Researcher: Which surface of the target, the bacterial peroxide stress protein YaaA, does this 80-residue minibinder cover?

Target: MYFLLSPAKSLNETDAIPVNLGNYYSQPELIAHSQSLMKVLKSKEPVDLQELMSISDDLAQLNATRNQQWHWSEDKPFTDDESGNAAKPAGYLFDGDVYTGLDMYHMDKETAVYVNEHLGILSGLYGVLKPLDLIQPYRLEMGTKLKNARGDNLYEFWEKK

Starting binder: MTKDEKLLIFLVARAARAGATDEELAKRLVQVMDEAKKDEDFMTDEQAEELRQLSIKSFKKAGTLGDEEFFDNFEIINNR

Co-folded model of the target and the binder:
């Protein structure tokens, strides 16, 4: 049995994860494709992001900064702490009503691991995430019409071939 | 249906209720929670399936579940 959830726009970048899940964190499976999309996003100025995503000037500035700070490589993959390329598991980073109801912050380890094996999260930037995939903050809704090397929008970019 | 599958359905239903105003889901979720206080075996397979379907409807109404048709066209590398 498997469920697919949408991501959240609001992010919890600050709360510590109350259980030790270090052996179960993973890298996003489709991260090479995420790098391709982020290259395009890094080329966008705040005004371009504002028009692209229909967001305020303040959100455009925030996300331009997020895009410039975004980094992943095989030599520097995402890590769960500040000593490396710091990131947070998706299921604990997303801070929308759905994720508050799911409430991973109050799950024990065994429940969190089971949930990680049976939930997916659709993401415009990452494609599909597991709750324990480490990610960096971003904003890119799947419906955003971002021109890219594979098409005129994200549906064409992620299209099954 | 296993206990772990019923737990997953319950957690997803709780997420769906928090993400949308859906009176039928809310009523059914409360009933399941009240029965759980009385008995370890709080959901039959039929009750669990009903809760699953209500959760999917609620997510689609709120726009918090990915489009299944779009998702079927989505290529995923998967080792599950």
């Amino acid at each position: 049995m498997y469920f697919l959830l949408s991501p959240a726009k609001s992010l919890n970048e600050t709360d510590a994860i109350p259980v030790n899940l270090g052996n179960y964190y993973s890298q996003p499976e489709l991260i090479a494709h995420s790098q391709s999309l982020m290259k395009v996003l890094k080329s966008k100025e705040p005004v371009d992001l504002q028009e692209l995503m229909s967001i305020s000037d303040d959100l455009a500035q925030l996300n331009a900064t997020r895009n410039q700070q975004w980094h992943w490589s095989e030599d520097k993959p995402f890590t769960d702490d500040e000593s490396g390329n710091a990131a947070k598991p998706a299921g604990y980073l997303f801070d929308g009503d759905v994720y508050t109801g799911l409430d991973m912050y109050h799950m024990d380890k065994e429940t969190a691991v089971y949930v990680n094996e049976h939930l997916g999260i659709l993401s415009g930037l990452y494609g599909v995430l597991k709750p324990l995939d480490l990610i960096q903050p971003y904003r890119l809704e799947m419906g955003t019409k971002l021109k890219n090397a594979r098409g005129d929008n994200l549906y064409e970019f992620w299209e099954k071939k | 249906m296993t206990k772990d599958e019923k737990l997953l359905i319950f957690l997803v239903a709780r997420a769906a209720r928090a993400g949308a105003t859906d009176e039928e889901l809310a009523k059914r979720l409360v009933q399941v929670m009240d029965e759980a206080k009385k008995d370890e075996d709080f959901m039959t397979d039929e009750q669990a399936e009903e809760l699953r379907q209500l959760s999917i409807k609620s997510f689609k109404k709120a726009g918090t579940l990915g489009d299944e048709e779009f998702f079927d066209n989505f290529e995923i590398i998967n080792n599950r």

Modeller: A largely hydrophobic one. The binder's first helix lies against target Phe3, Val98, Leu102, Met107 and Tyr114. A binder loop meets target Ser6, and the aromatic residues that follow reach target Leu122, Val128 and Tyr155. All structures and outcomes here are computed, not measured.

Researcher: Call the best design so far the reference. Do the binder swaps Val12Arg and Ile76Val strengthen its hold?

Modeller: No, predicted binding is far weaker, with no reliable placement of the binder. Val12 sits in the first helix against target Phe3, while Ile76 has no steady contact. A long, charged arginine probably suits that greasy spot poorly, though the swaps aren't separated.

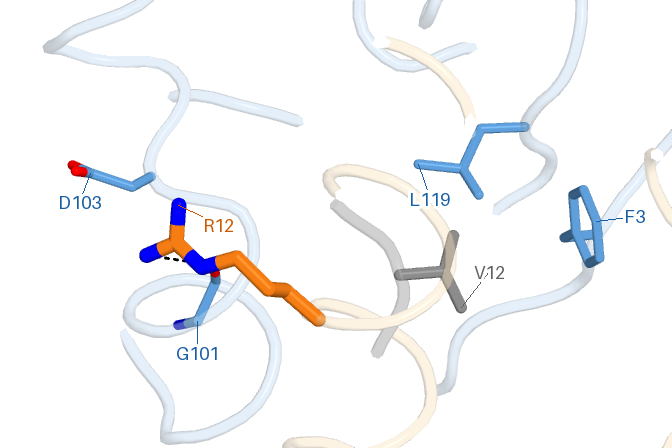
Val12Arg near target Phe3, Gly101, Asp103 and Leu119, with the old side chain gray, the new one orange and target residues blue. In every panel, a dashed line is a polar contact in that particular model; some don't hold up in repeat predictions, and the text doesn't count them.

Researcher: Is Glu5Ile an upgrade?

Modeller: No, it's a large predicted downgrade, and the binding mode becomes uncertain. Binder Glu5, in the first helix, only grazes target Met1 and Tyr114, so its contacts don't explain the loss.

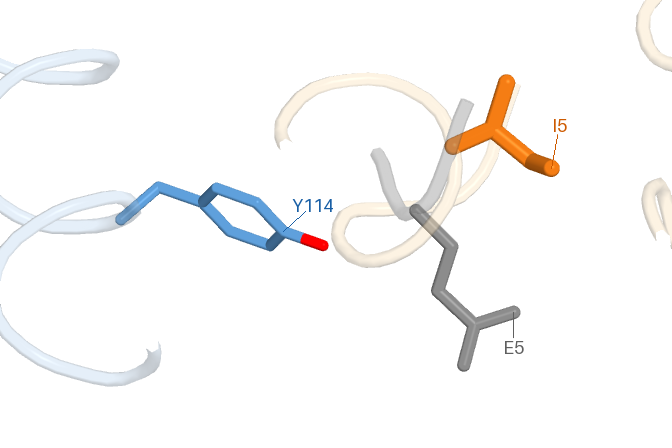
Glu5Ile beside target Tyr114.

Researcher: Where does the mutant with Leu65Phe and Ile77Leu land?

Modeller: Above the reference in predicted binding, so both swaps carry forward. In the binder's loop, Leu65 has a backbone hydrogen bond to target Ser6, whereas Phe65 just brushes target Leu4 and Ser6. In the fifth helix, Leu77 lightly touches target Val128, where Ile77 had no steady partner. Hydrophobic fit may improve, but such faint contacts single out neither swap.

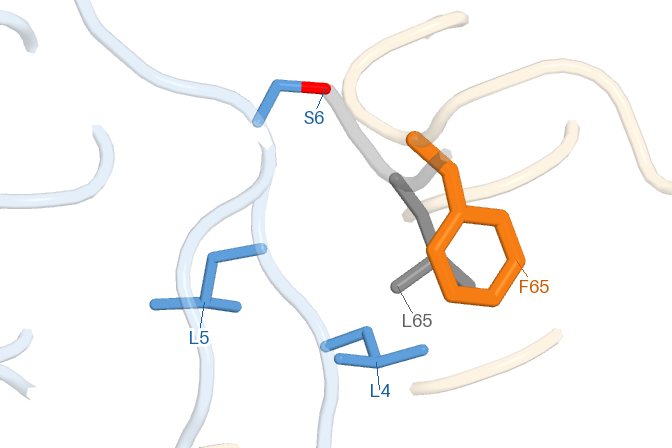
Leu65Phe with target Leu4, Leu5 and Ser6.

Researcher: True or false: adding Asp4Asn and Thr64His makes it bind less tightly.

Modeller: False; it is predicted to bind more tightly and becomes the reference. Binder residue 4 loses its charge but still rests on target Tyr114. Binder Thr64 only skims target Ser6 in the previous reference, while His64 hydrogen-bonds to it through the backbone and lies against target Val98. Binder Asp67 also gains contact with target Tyr155. A better seated loop is plausible, though either swap could be responsible.

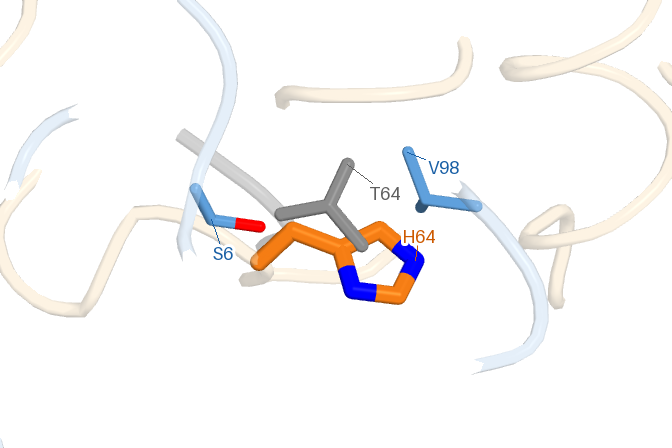
Thr64His with target Ser6 and Val98.

Researcher: Do Asn4Lys and Gly19Arg strengthen the hold?

Modeller: No, predicted binding stays roughly where it was, and neither is kept. In the binder's first helix, Lys4 retains target Tyr114 and adds a salt bridge to target Glu110. Arg19 leans on target Asp97 and Val98, which the glycine hardly reached. Binder His64 gains a hydrogen bond to target Ser6, but binder Phe59 loses target Val98. The gains and losses may cancel.

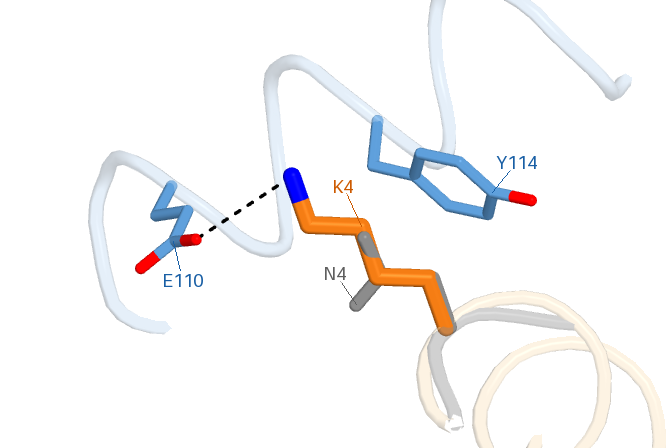
Asn4Lys with target Glu110 and Tyr114.

Researcher: Is the pair Glu5Gln and Phe74Tyr an upgrade?

Modeller: No, it's a steep predicted downgrade, without a dependable pose. In the reference, binder Glu5 contacts target Met1, and the loop residue Phe74 lightly touches target Leu4 and Val128. A tyrosine hydroxyl may be unwelcome among those hydrocarbons. But Glu5Ile also fared badly, so losing the glutamate could be enough.

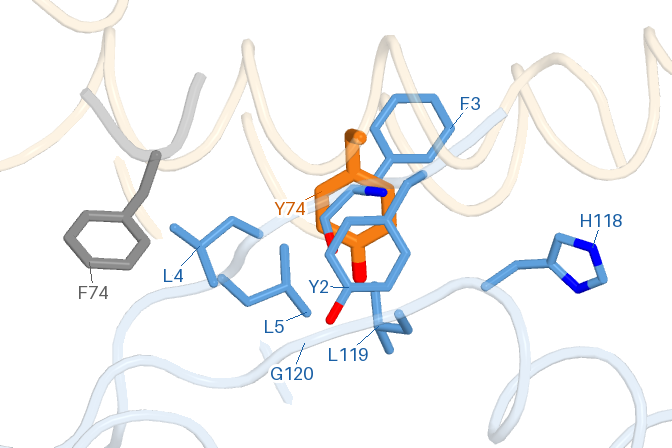
Phe74Tyr, overlaid on the earlier pose, with target Tyr2, Phe3, Leu4, Leu5, His118, Leu119 and Gly120.

Researcher: Where does Val12Asp land?

Modeller: Far below the reference, as modelled, with no trustworthy placement. This time the valine facing target Phe3 changes alone. Burying a charge against an aromatic ring means giving up water with little in return, which would fit the arginine mutant too.

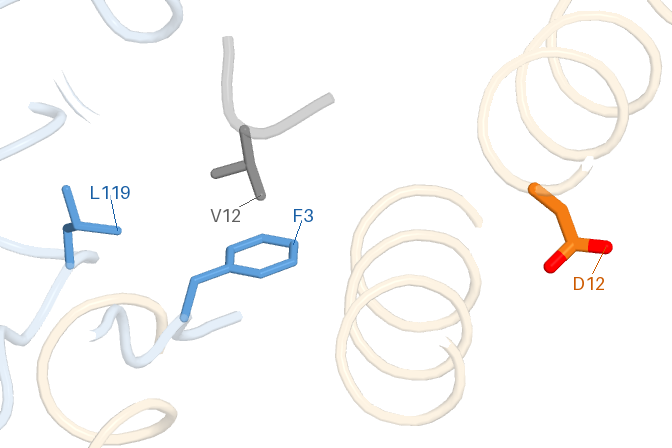
Val12Asp, overlaid on the earlier pose, with target Phe3 and Leu119.

Researcher: True or false: the Glu75Asp mutant binds less tightly.

Modeller: False; predicted binding is tighter, and this becomes the reference. Glu75, in the binder's fifth helix, has no steady contact, but Asp75 forms a backbone-to-backbone hydrogen bond with target Lys161. Binder Asn73 gains a similar bond with target Lys160, binder Leu77 settles on target Val128, and binder Arg80 forms a salt bridge with target Glu29. Binder Asp67 lets go of target Tyr155. Since the charge is unchanged, the shorter side chain probably helps the whole tail settle.

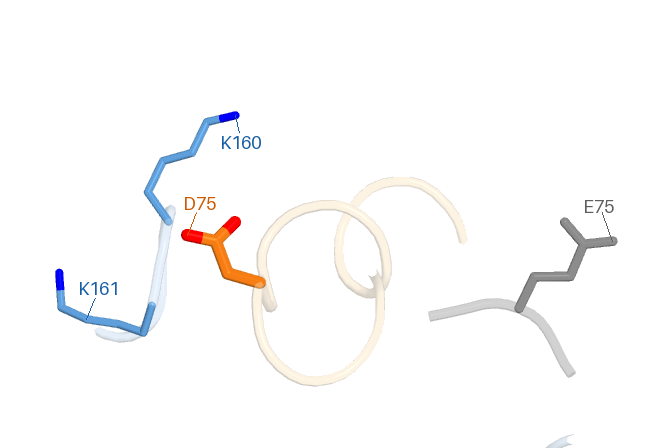
Glu75Asp with target Lys160 and Lys161, the old binder overlaid on the new pose.

Researcher: Do Asn4Phe and Phe71Tyr strengthen the hold?

Modeller: No, predicted binding falls sharply and the binder sits differently. In the reference, binder Asn4 touches target Tyr114, and Phe71, in the fourth helix, rests on target Leu4 and Leu122. Neither replacement keeps a steady contact. A hydroxyl may sit badly between leucines, but this pair can't establish that.

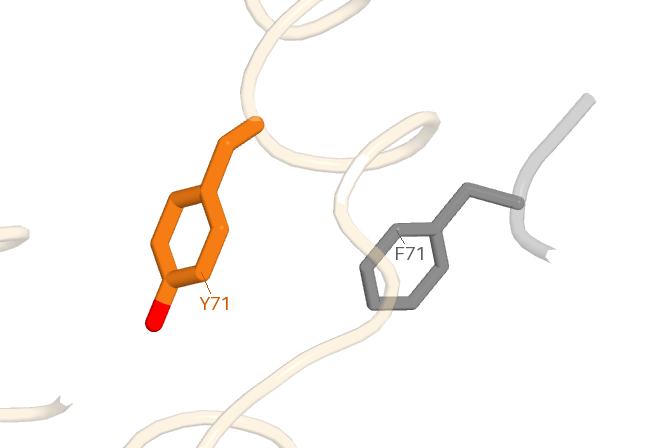
Phe71Tyr, the old binder overlaid on the new pose, with no target residue close enough to draw.

Researcher: Is Arg14Phe with His64Gln an upgrade?

Modeller: No, it's a large predicted downgrade, and no convincing pose emerges. From the binder's first helix, Arg14 hydrogen-bonds to the backbone of target Gly101 and Leu102, which a phenylalanine side chain cannot do. Replacing binder His64 may also disturb the loop at target Ser6 and Val98. Either could account for it.

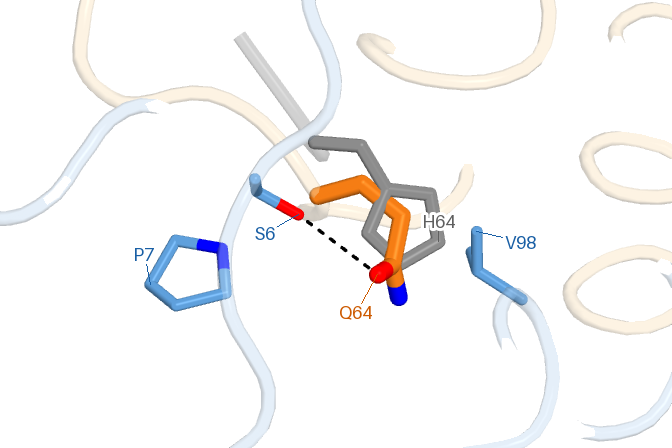
His64Gln with target Ser6, Pro7 and Val98.

Researcher: Where does the mutant with Ala15Lys and His64Ala land?

Modeller: Far below the reference in the predictions, with its placement unresolved. Binder Ala15, in the first helix, nestles against target Val98 and Leu102, where lysine would bring bulk and charge. Alanine at binder position 64 removes a ring beside that same valine. Neither replacement of His64 comes alone, so its own importance remains uncertain.

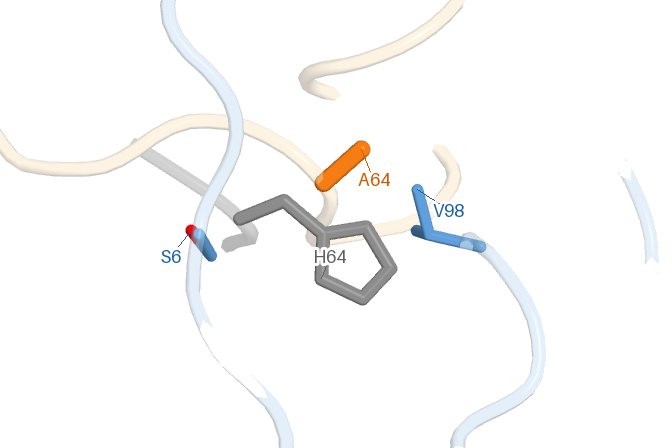
His64Ala with target Ser6 and Val98.

Researcher: True or false: with Asn4Phe alone, it binds less tightly.

Modeller: True, far less tightly by prediction. The new ring keeps target Tyr114 and adds target Glu110, but binder Leu8 loses target Met1. The tail also loses its links from binder Asn73 to target Lys160 and binder Arg80 to target Glu29. With aspartate, asparagine and lysine all accommodated, this position seems to prefer polar residues. The earlier double mutant's drop therefore needn't involve Phe71Tyr.

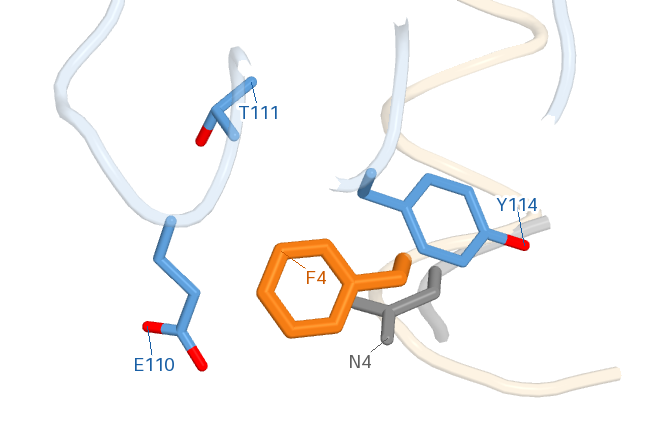
Asn4Phe with target Glu110, Thr111 and Tyr114.

Researcher: Does Ala18Leu strengthen the hold?

Modeller: No, predicted binding gets much weaker. The alanine, in the binder's first helix, hardly touches target Asp97 and Gly101, while leucine presses on both and on target Thr100. Meanwhile binder Leu8 loses target Met1, and binder Asn73 loses its bond to target Lys160. The extra bulk may nudge the binder out of place.

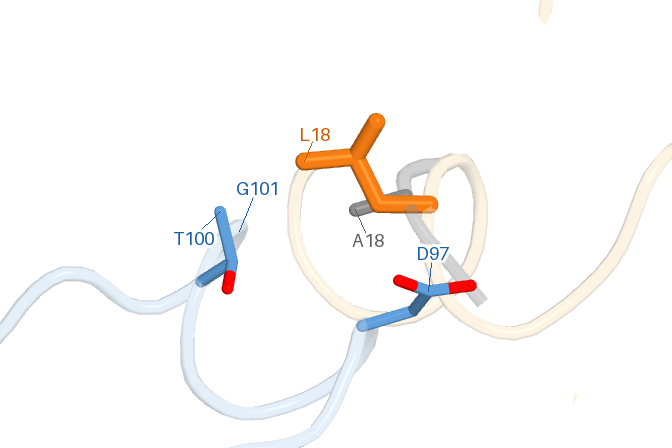
Ala18Leu with target Asp97, Thr100 and Gly101.

Researcher: Is Leu11Phe an upgrade?

Modeller: No, it's a large predicted downgrade. Leucine in the binder's first helix rests on target Met107, and phenylalanine reaches target Thr111 as well. Yet the tail's links to target Lys160 and Glu29 disappear. Perhaps the rigid ring changes how the helix sits, at a cost to distant contacts.

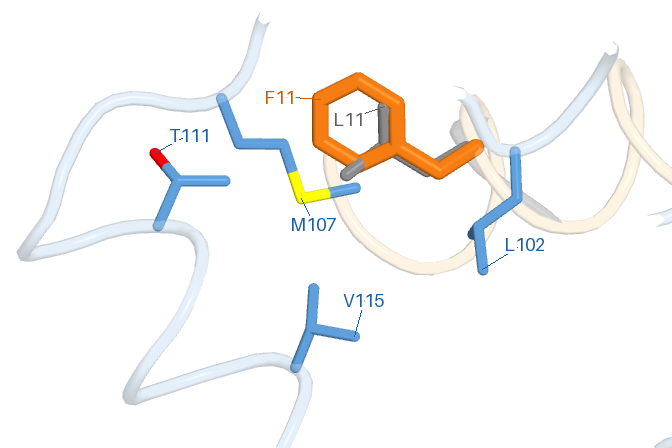
Leu11Phe with target Leu102, Met107, Thr111 and Val115.

Researcher: Where does the mutant with Ala15Tyr and Phe71Trp land?

Modeller: Far below the reference in predicted binding. Binder Tyr15 keeps the alanine's partners, target Val98 and Leu102, adds target Leu5 and Tyr99, and hydrogen-bonds to the backbone of target Ser6. Binder Trp71 still meets target Leu4 and Leu122. But the pose shifts: binder Leu8 loses target Tyr114, binder Phe59 loses target Val98, and binder His64 loses its backbone pairing with target Ser6. Crowding at position 15 would fit the lysine mutant too, though neither isolates it.

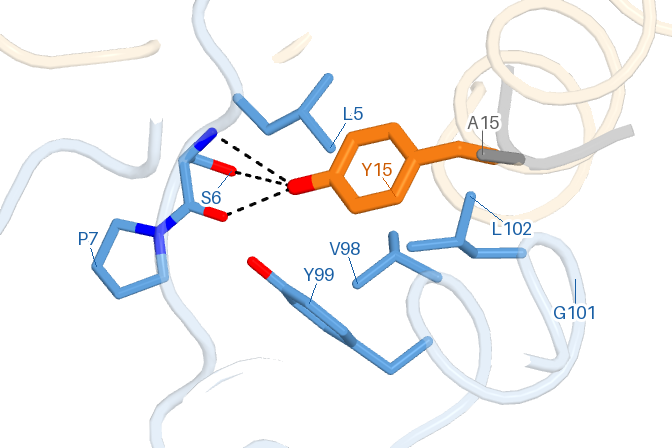
Ala15Tyr with target Leu5, Ser6, Pro7, Val98, Tyr99, Gly101 and Leu102.

Researcher: Which design is best overall?

Modeller: The one carrying Asp4Asn, Thr64His, Leu65Phe, Glu75Asp and Ile77Leu. It is predicted to bind far better than the start, with a confidently modelled interface.

Final binder: MTKNEKLLIFLVARAARAGATDEELAKRLVQVMDEAKKDEDFMTDEQAEELRQLSIKSFKKAGHFGDEEFFDNFDILNNR

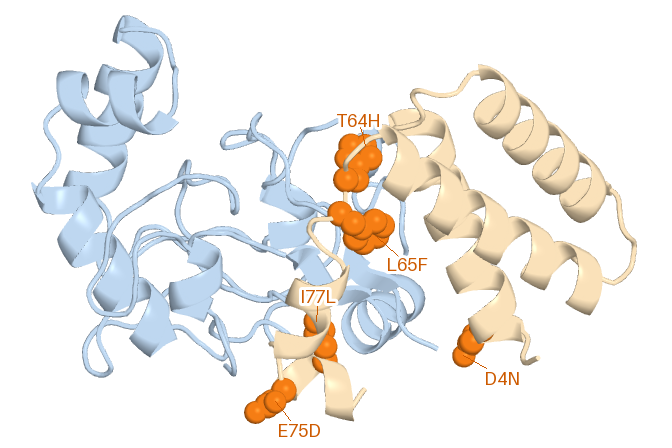
The whole final complex, with the target pale blue, the binder pale orange and side chains that differ from the start as orange spheres.

Researcher: So what does this target want from a binder?

Modeller: The predictions favor a close-fitting hydrophobic face on the first helix: binder Leu8, Ile9 and Val12 around target Phe3, binder Leu11 on target Met107, and a small Ala15 against target Val98 and Leu102. Alongside, they favor a polar residue at 4, glutamate at 5, alanine at 18, and Arg14 bonding to the target backbone.

Further on, the favored design pairs the backbone of binder His64 with target Ser6. Binder phenylalanines 59, 65, 70, 71 and 74 cover the hydrophobic patch around target Leu4, Leu5 and Leu122. In the binder's tail, Asn73 and the short Asp75 bond to the backbone of target Lys160 and Lys161, Ile76 and Leu77 cover target Val128, and Arg80 pairs with target Glu29.

The predictions argue against charge at binder position 12, phenylalanine at 4 or 11, and extra bulk at 18 and probably 15. On this surface, a larger side chain can add local contacts while costing others across the interface.